The starting design is an antibody Fv whose heavy and light chain loops sit against the target, an Fe/B12 periplasmic-binding domain-containing protein from Nostocales. All structures and effects described come from computer prediction and may differ from real binding.

Target: MDEYELRIENLKQALGDRRHQLLVSVATISSAYGIWAYGEKHPVGMVLNDIGFQRPLAQRGNFYYINNISEERLANIDGNVLFFLVHGNRRDREILEELQQRPLWRQLKAVQQNQVYFVDAGHWYSMDILAINAIIDDLFKYLVNAP

Starting design: VH: QVQLQESGPGLVAPSQSLSITCTVSGFSSFFIFENWVRQPPGKGLEWLGMIDKYGLTFYNSALKSRLSISKDNSKSQVFLKMNSLHTDDTARYYCARDVNSAIEYWGQGTTVTVSS VL: DIVLTQSPASLSASVGETVTITCRASGNIKYRLAWYQQKQGKSPQLLVYYADDLADGVPSRFSGSGSGTQYSLKINSLQPDDFGSYYCQHFGLTQTFGGGTKLEIK

Computed backbone of the complex, before any changes:
Amino acid sequence: MDEYELRIENLKQALGDRRHQLLVSVATISSAYGIWAYGEKHPVGMVLNDIGFQRPLAQRGNFYYINNISEERLANIDGNVLFFLVHGNRRDREILEELQQRPLWRQLKAVQQNQVYFVDAGHWYSMDILAINAIIDDLFKYLVNAP
Amino acid sequence: QVQLQESGPGLVAPSQSLSITCTVSGFSSFFIFENWVRQPPGKGLEWLGMIDKYGLTFYNSALKSRLSISKDNSKSQVFLKMNSLHTDDTARYYCARDVNSAIEYWGQGTTVTVSS
Amino acid sequence: DIVLTQSPASLSASVGETVTITCRASGNIKYRLAWYQQKQGKSPQLLVYYADDLADGVPSRFSGSGSGTQYSLKINSLQPDDFGSYYCQHFGLTQTFGGGTKLEIK
Repeated sequence: MDEYELRIENLKQALGDRRHQLLVSVATISSAYGIWAYGEKHPVGMVLNDIGFQRPLAQRGNFYYINNISEERLANIDGNVLFFLVHGNRRDREILEELQQRPLWRQLKAVQQNQVYFVDAGHWYSMDILAINAIIDDLFKYLVNAP
Repeated sequence: QVQLQESGPGLVAPSQSLSITCTVSGFSSFFIFENWVRQPPGKGLEWLGMIDKYGLTFYNSALKSRLSISKDNSKSQVFLKMNSLHTDDTARYYCARDVNSAIEYWGQGTTVTVSS
Repeated sequence: DIVLTQSPASLSASVGETVTITCRASGNIKYRLAWYQQKQGKSPQLLVYYADDLADGVPSRFSGSGSGTQYSLKINSLQPDDFGSYYCQHFGLTQTFGGGTKLEIK
């Protein structure tokens, strides 16, 4: 069993049956590119599927992402857990702050249940072994070790 | 350290196709696009299109019918193909990488002359 | 489609002067504007991104400003190395460059 498979198995054991009850969404906002969410073909989606999480209906399917989601369709990024990727530049932080003030953001189930986890986009998107380990580390941090 | 280098044909006849290869090295992060930009002699910059690491492409709408951008991640290469060339397509062709949406890294460019 | 109108098209100035180049967008671009310098025979180089953020290594005598449809690049205390062409660019899912401004020594 390689290191990735071992880490996935350890996370599955730590979460137990919760894996099948967690509806895990991954999304982001960019000032330049709008709101995006990730499909099952994207490496992030593949990791979540290997663990056995459920995915929001809009994020199920053999595609990499949904791009340029309108704010009126924010329900497409909702789940009972939302990992939101944060970009480092000032304008992306500003638009994220603005998004969080919108009524439709505040109506998200993940927001109302305080299950939104902001994670570093750079760590999640390198898409090499270090990025995959960072994703697994954050999943342990937020879903196992810090409930 | 990001480096980009273009390789193209130099001289091409009208009505034929242009193919340019960009070899790209350096780290990749979210919202990184490889861009193609051209500059005719003595004129301004014209964006042609861009591609992300998973193959999502966006094109200049005026040129879209003649353009194809593709990539081979195993070789760290991005390709530009332009069909039905005219002499007006004579330009220096740059590949360039945006980071956080602004184009921060530029190749040195390759000159393509369309002439019979 | 966003159209960028860059002015002036050319500008003559002396070393030590302060100059301002403007870029007007056909619609609100919400700070998605960059500025580039291109010296004769060289590739463009990023100066400013997101309207007012200086790129790494760019001297502080360069500054960007603006909002909505109106943006500016200001160059304080011109140096000999600053002469060349300047381009604004709207960025996003599609890209548009301004027509350029040639900054020449007086």

Numbering runs sequentially along each chain, and binder residues are marked heavy or light. Heavy F30 and F31 rest on a largely aromatic target surface that includes Y33, W36, Y38, H87 and Y125, while heavy Y54 lies against target H42, P43, Y64 and Y65. Light Y50 sits among target S31, N89 and R91, and light D52 and D53 form salt bridges in the target's R90/R91 patch.

## Trial 1

Heavy F58L and D98T with light Y50N and L93E are predicted to weaken binding greatly. No reliable pose emerges, so only the old contacts offer clues. Light Y50N removes a ring that lay against target S31, N89 and R91, and light L93E puts a charge where leucine met target Y33 and N68.

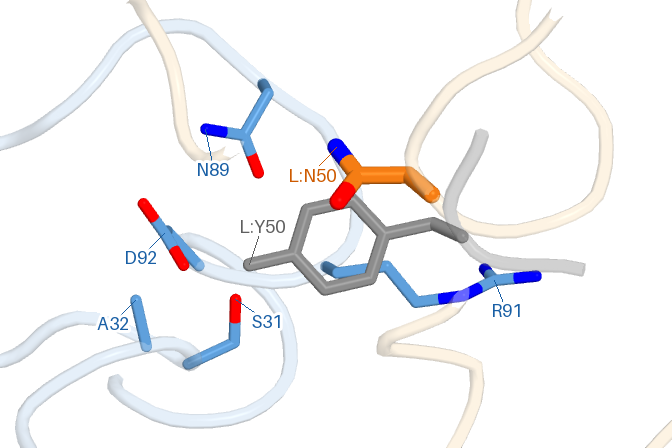
Light Y50N near target S31, N89 and R91, with the old side chain gray, the new one orange and target residues blue. In every panel, a dashed line is a polar contact in that particular model; the text counts only contacts that most of the models share.

## Trial 2

Heavy S28R and S29N with light D53E and F91R are expected to reduce affinity sharply. The complex cannot be modelled with confidence. Light D53E keeps the charge that paired with target R90 but lengthens the side chain, while light F91R replaces a nonpolar contact with target A32, perhaps the harsher change.

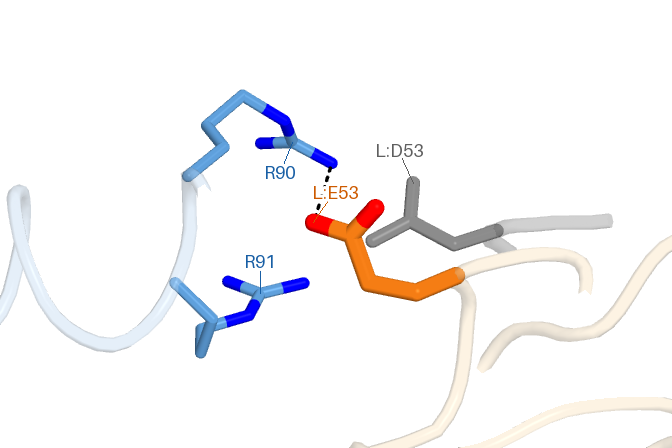
Light D53E beside target R90 and R91.

## Trial 3

With heavy N100R and light L93T, computed binding goes down steeply. The binder's placement becomes uncertain. Heavy N100 only grazed target N89, but an arginine there might be repelled by target R90 and R91. At light 93, threonine offers less nonpolar surface to target Y33.

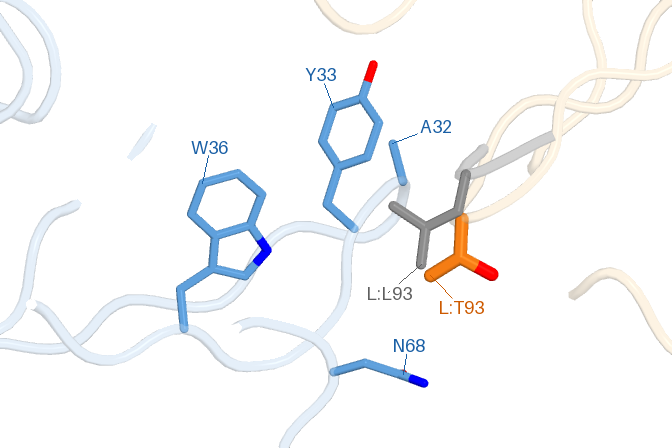
Light L93T with target A32, Y33, W36 and N68.

## Trial 4

The variant with heavy S29G, F31I, Y54F and D98V is expected to be a much weaker binder. It has no dependable pose. Heavy F31I removes the ring that spanned target T28, S30, Y33, W36 and H87, a plausible cost, though the other substitutions may contribute.

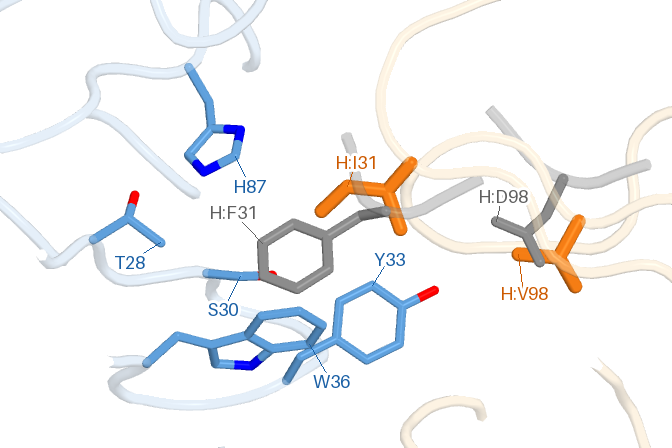
Heavy F31I and D98V among target T28, S30, Y33, W36 and H87.

## Trial 5

Heavy D98E and S101D with light R32K and Y50W are predicted to weaken binding severely. The model settles on no clear arrangement. Heavy S101D brings charge to a contact with target Y33, light R32K alters a hydrogen-bond partner of the target S31 backbone, and light Y50W may be too bulky for the tyrosine's place.

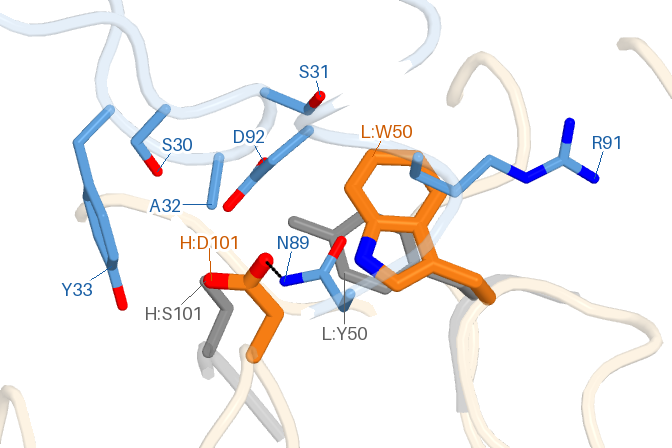
Light Y50W and heavy S101D near target S31, Y33, N89 and R91.

## Trial 6

Heavy Y54W and light L93F are expected to reduce affinity. Both larger side chains find new partners: heavy W54 trades target P43 for Y125 and M127, and light F93 adds target W36 and N67. However, heavy F31 loses target S30, Y33 and W36, suggesting that the added bulk disturbs a more valuable fit. The starting sequence remains the best design so far.

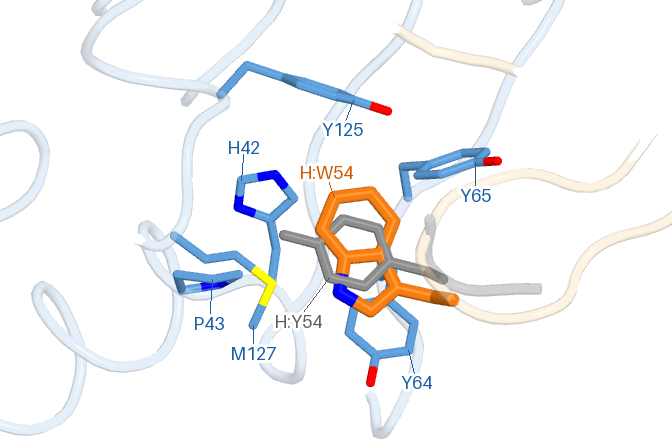
Heavy Y54W with target H42, P43, Y64, Y65, Y125 and M127.

## Trial 7

Heavy F30P, L56G and D98S are predicted to strengthen binding. Heavy P30 keeps target Y125 but exchanges Y38 and H87 for the helical A121 and G122, small residues that a compact ring can approach closely. Heavy G56 gives up the leucine's packing on target W36 and Y65, and heavy S98 loses the hydrogen bond to target Y33.

Meanwhile, heavy Y54 gains a hydrogen bond to target H42 and contact with Y125, and heavy D52 lies closer against target Y65. Smaller side chains may let the loops settle better, though no one substitution can be credited. All three are carried forward.

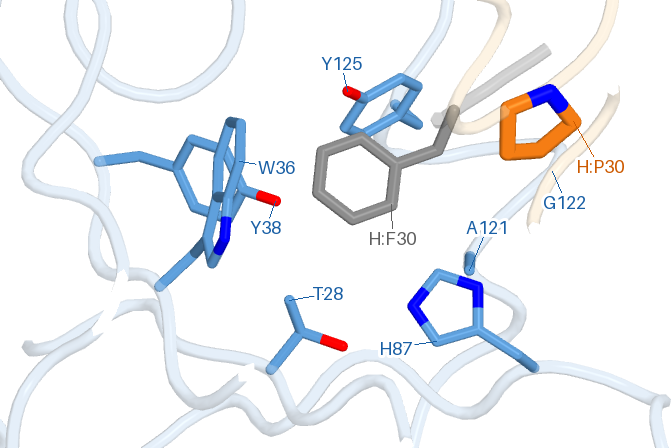
Heavy F30P near target Y38, H87, A121, G122 and Y125.

## Trial 8

Light D53S and F91W make computed binding go down markedly from the best design so far. No trustworthy pose results. Serine cannot maintain the salt bridge to target R90, and tryptophan may crowd target A32.

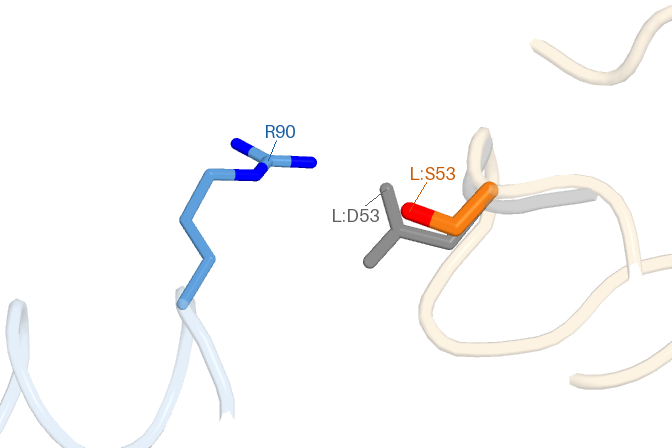
Light D53S beside target R90, with the variant laid onto the earlier design's pose.

## Trial 9

Heavy F33L and light Y50E are expected to give a far weaker binder. The docking is unresolved. Heavy F33L removes an aromatic partner of target Y33. Glutamate at light 50 might seem suited to target R91, but it sacrifices the ring and a hydroxyl able to bond to the target A32 backbone.

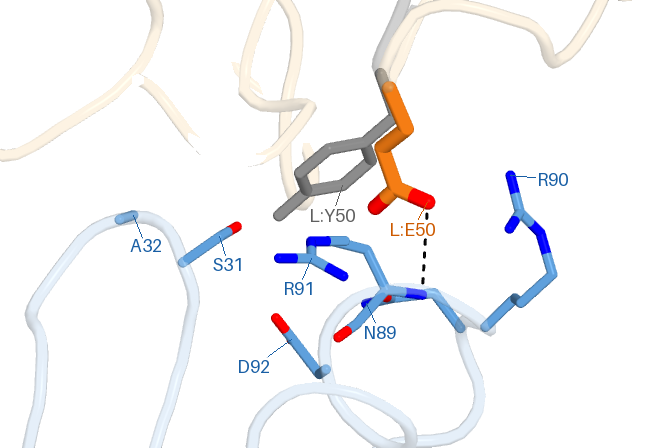
Light Y50E among target S31, A32, N89, R90 and R91.

## Trial 10

Heavy F31P and light Y50F are predicted to weaken binding greatly. Heavy P31 retains target H87 and Y125 but loses T28, S30, Y33 and W36. Light F50 preserves the ring's packing, exchanging the hydrogen bond to target A32 for one from its own backbone to target R91. Heavy Y54 also loses target Y65. The shrunken footprint at heavy 31 is the likelier cause, although the pair is not separated.

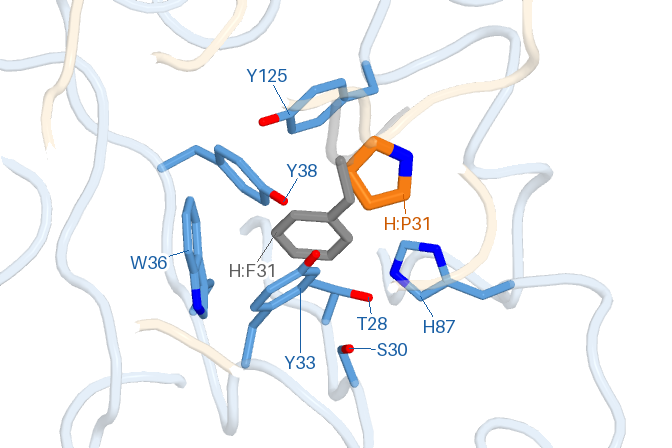
Heavy F31P with target T28, S30, Y33, W36, H87 and Y125.

## Trial 11

Heavy D52G and F58S with light Y50E are expected to reduce affinity drastically. The prediction offers no firm binding geometry. Heavy D52G removes the side chain that hydrogen-bonded to target Y65, and light 50 again loses its ring. Heavy F58 made only glancing contacts.

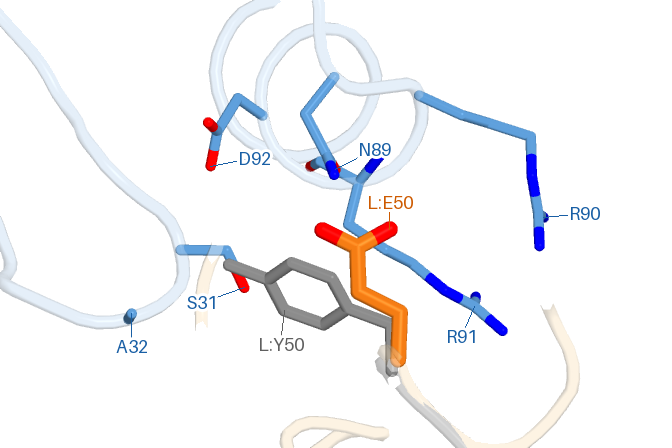
Light Y50E near target S31, A32, N89 and R91, with the variant laid onto the earlier design's pose.

## Trial 12

With heavy S29G, I32A, G56L and S98D, computed binding goes down. Heavy L56 regains target W36 and Y65, and heavy D98 again bonds to target Y33. Yet heavy Y54 loses hydrogen bonds to target H42 and the Y125 backbone, and light Y50 loses its bond to target A32. The restored contacts may come at the expense of these bonds, though the changes at heavy 29 and 32, both out of steady contact, could also matter.

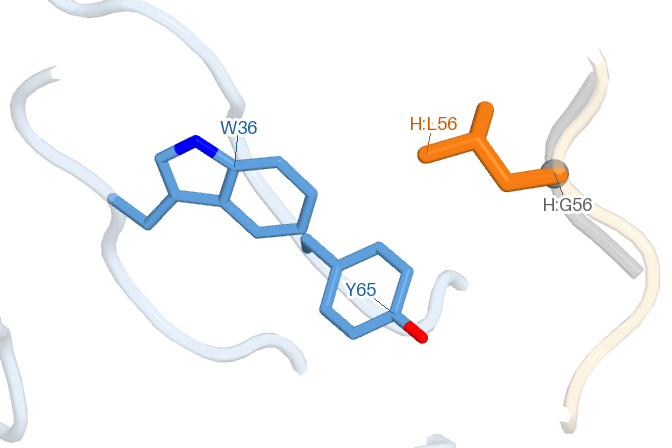
Heavy G56L beside target W36 and Y65.

## Trial 13

Heavy G56D and light F91R are expected to produce a much weaker binder. No convincing pose is found. Both add charge at largely nonpolar spots, near target Y65 and A32 respectively. Light F91R also featured in trial 2, which casts suspicion on it without isolating it.

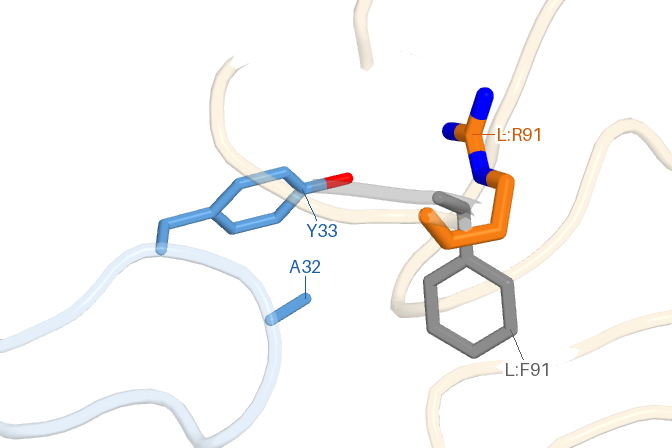
Light F91R near target A32 and Y33, with the variant laid onto the earlier design's pose.

## Trial 14

Heavy S29G and S101A are expected to enhance affinity. Heavy A101 packs against target Y33 in place of a backbone hydrogen bond, and a methyl group plausibly suits that ring. Heavy G29 just brushes target Y125. Elsewhere, heavy Y54 gains target P43, while heavy N100 loses a hydrogen bond to target D92. Heavy S29G also appeared in two unfavorable combinations, so its own effect is unclear. Both substitutions join the best design so far.

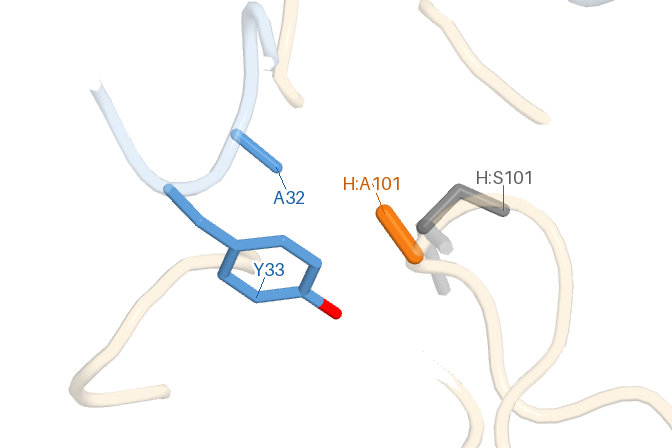
Heavy S101A with target A32 and Y33.

## Trial 15

Heavy I32T and K53E with light T94S and Q95N are predicted to strengthen binding. The contacts do not explain why: heavy E53 only skims target Y125, where lysine also brushed S126 and M127, and the other three positions make no lasting contact. All four are kept.

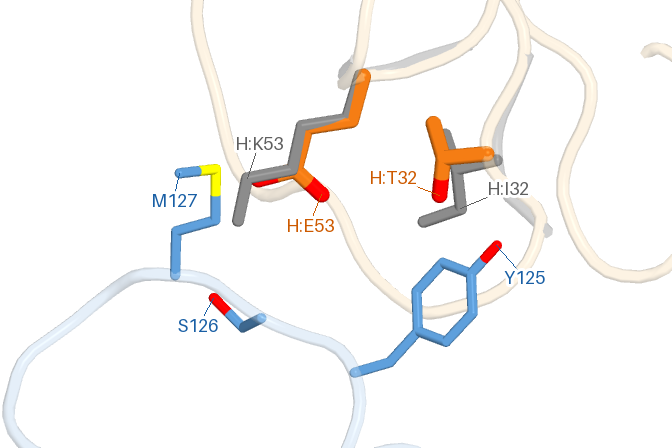
Heavy K53E and I32T near target Y125, S126 and M127.

## The final design

The best design overall combines trials 7, 14 and 15. It has a confidently modelled interface and is predicted to bind far more strongly than the start.

Final design: VH: QVQLQESGPGLVAPSQSLSITCTVSGFSGPFTFENWVRQPPGKGLEWLGMIDEYGGTFYNSALKSRLSISKDNSKSQVFLKMNSLHTDDTARYYCARSVNAAIEYWGQGTTVTVSS VL: DIVLTQSPASLSASVGETVTITCRASGNIKYRLAWYQQKQGKSPQLLVYYADDLADGVPSRFSGSGSGTQYSLKINSLQPDDFGSYYCQHFGLSNTFGGGTKLEIK

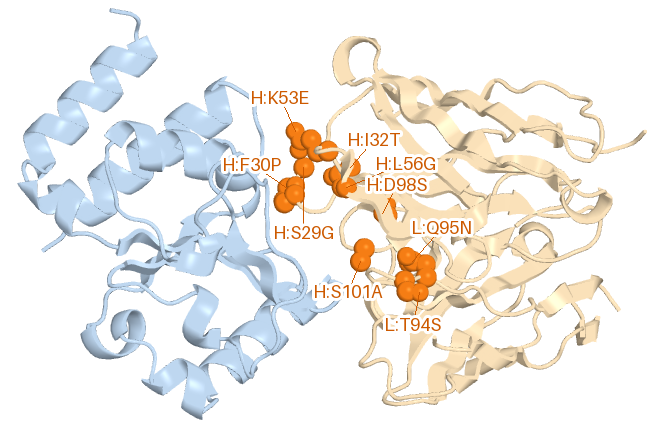
The final complex, with the target pale blue, the binder pale orange and side chains that differ from the start as orange spheres.

Because substitutions came in groups, the lessons for individual positions are inferences. The predictions favor an aromatic core: heavy F31 across target T28, S30, Y33, W36 and H87, heavy F33 against target Y33, and nonpolar light F91 and L93 at target A32 and Y33. They favor tyrosine at heavy 54 and light 50, where it can both pack and hydrogen-bond, to target H42 and A32 respectively. Polar support comes from heavy D52 at target Y65, light R32 at the target S31 backbone, and acidic light D52 and D53 at the target's R90/R91 patch.

Around this core, the predictions favor compact residues: proline at heavy 30 against target A121, G122 and Y125, glycine at heavy 56, serine at heavy 98 and alanine at heavy 101. They disfavor removing or enlarging the core rings, placing charge at nonpolar contacts, and adding contacts that cost the neighboring residues theirs.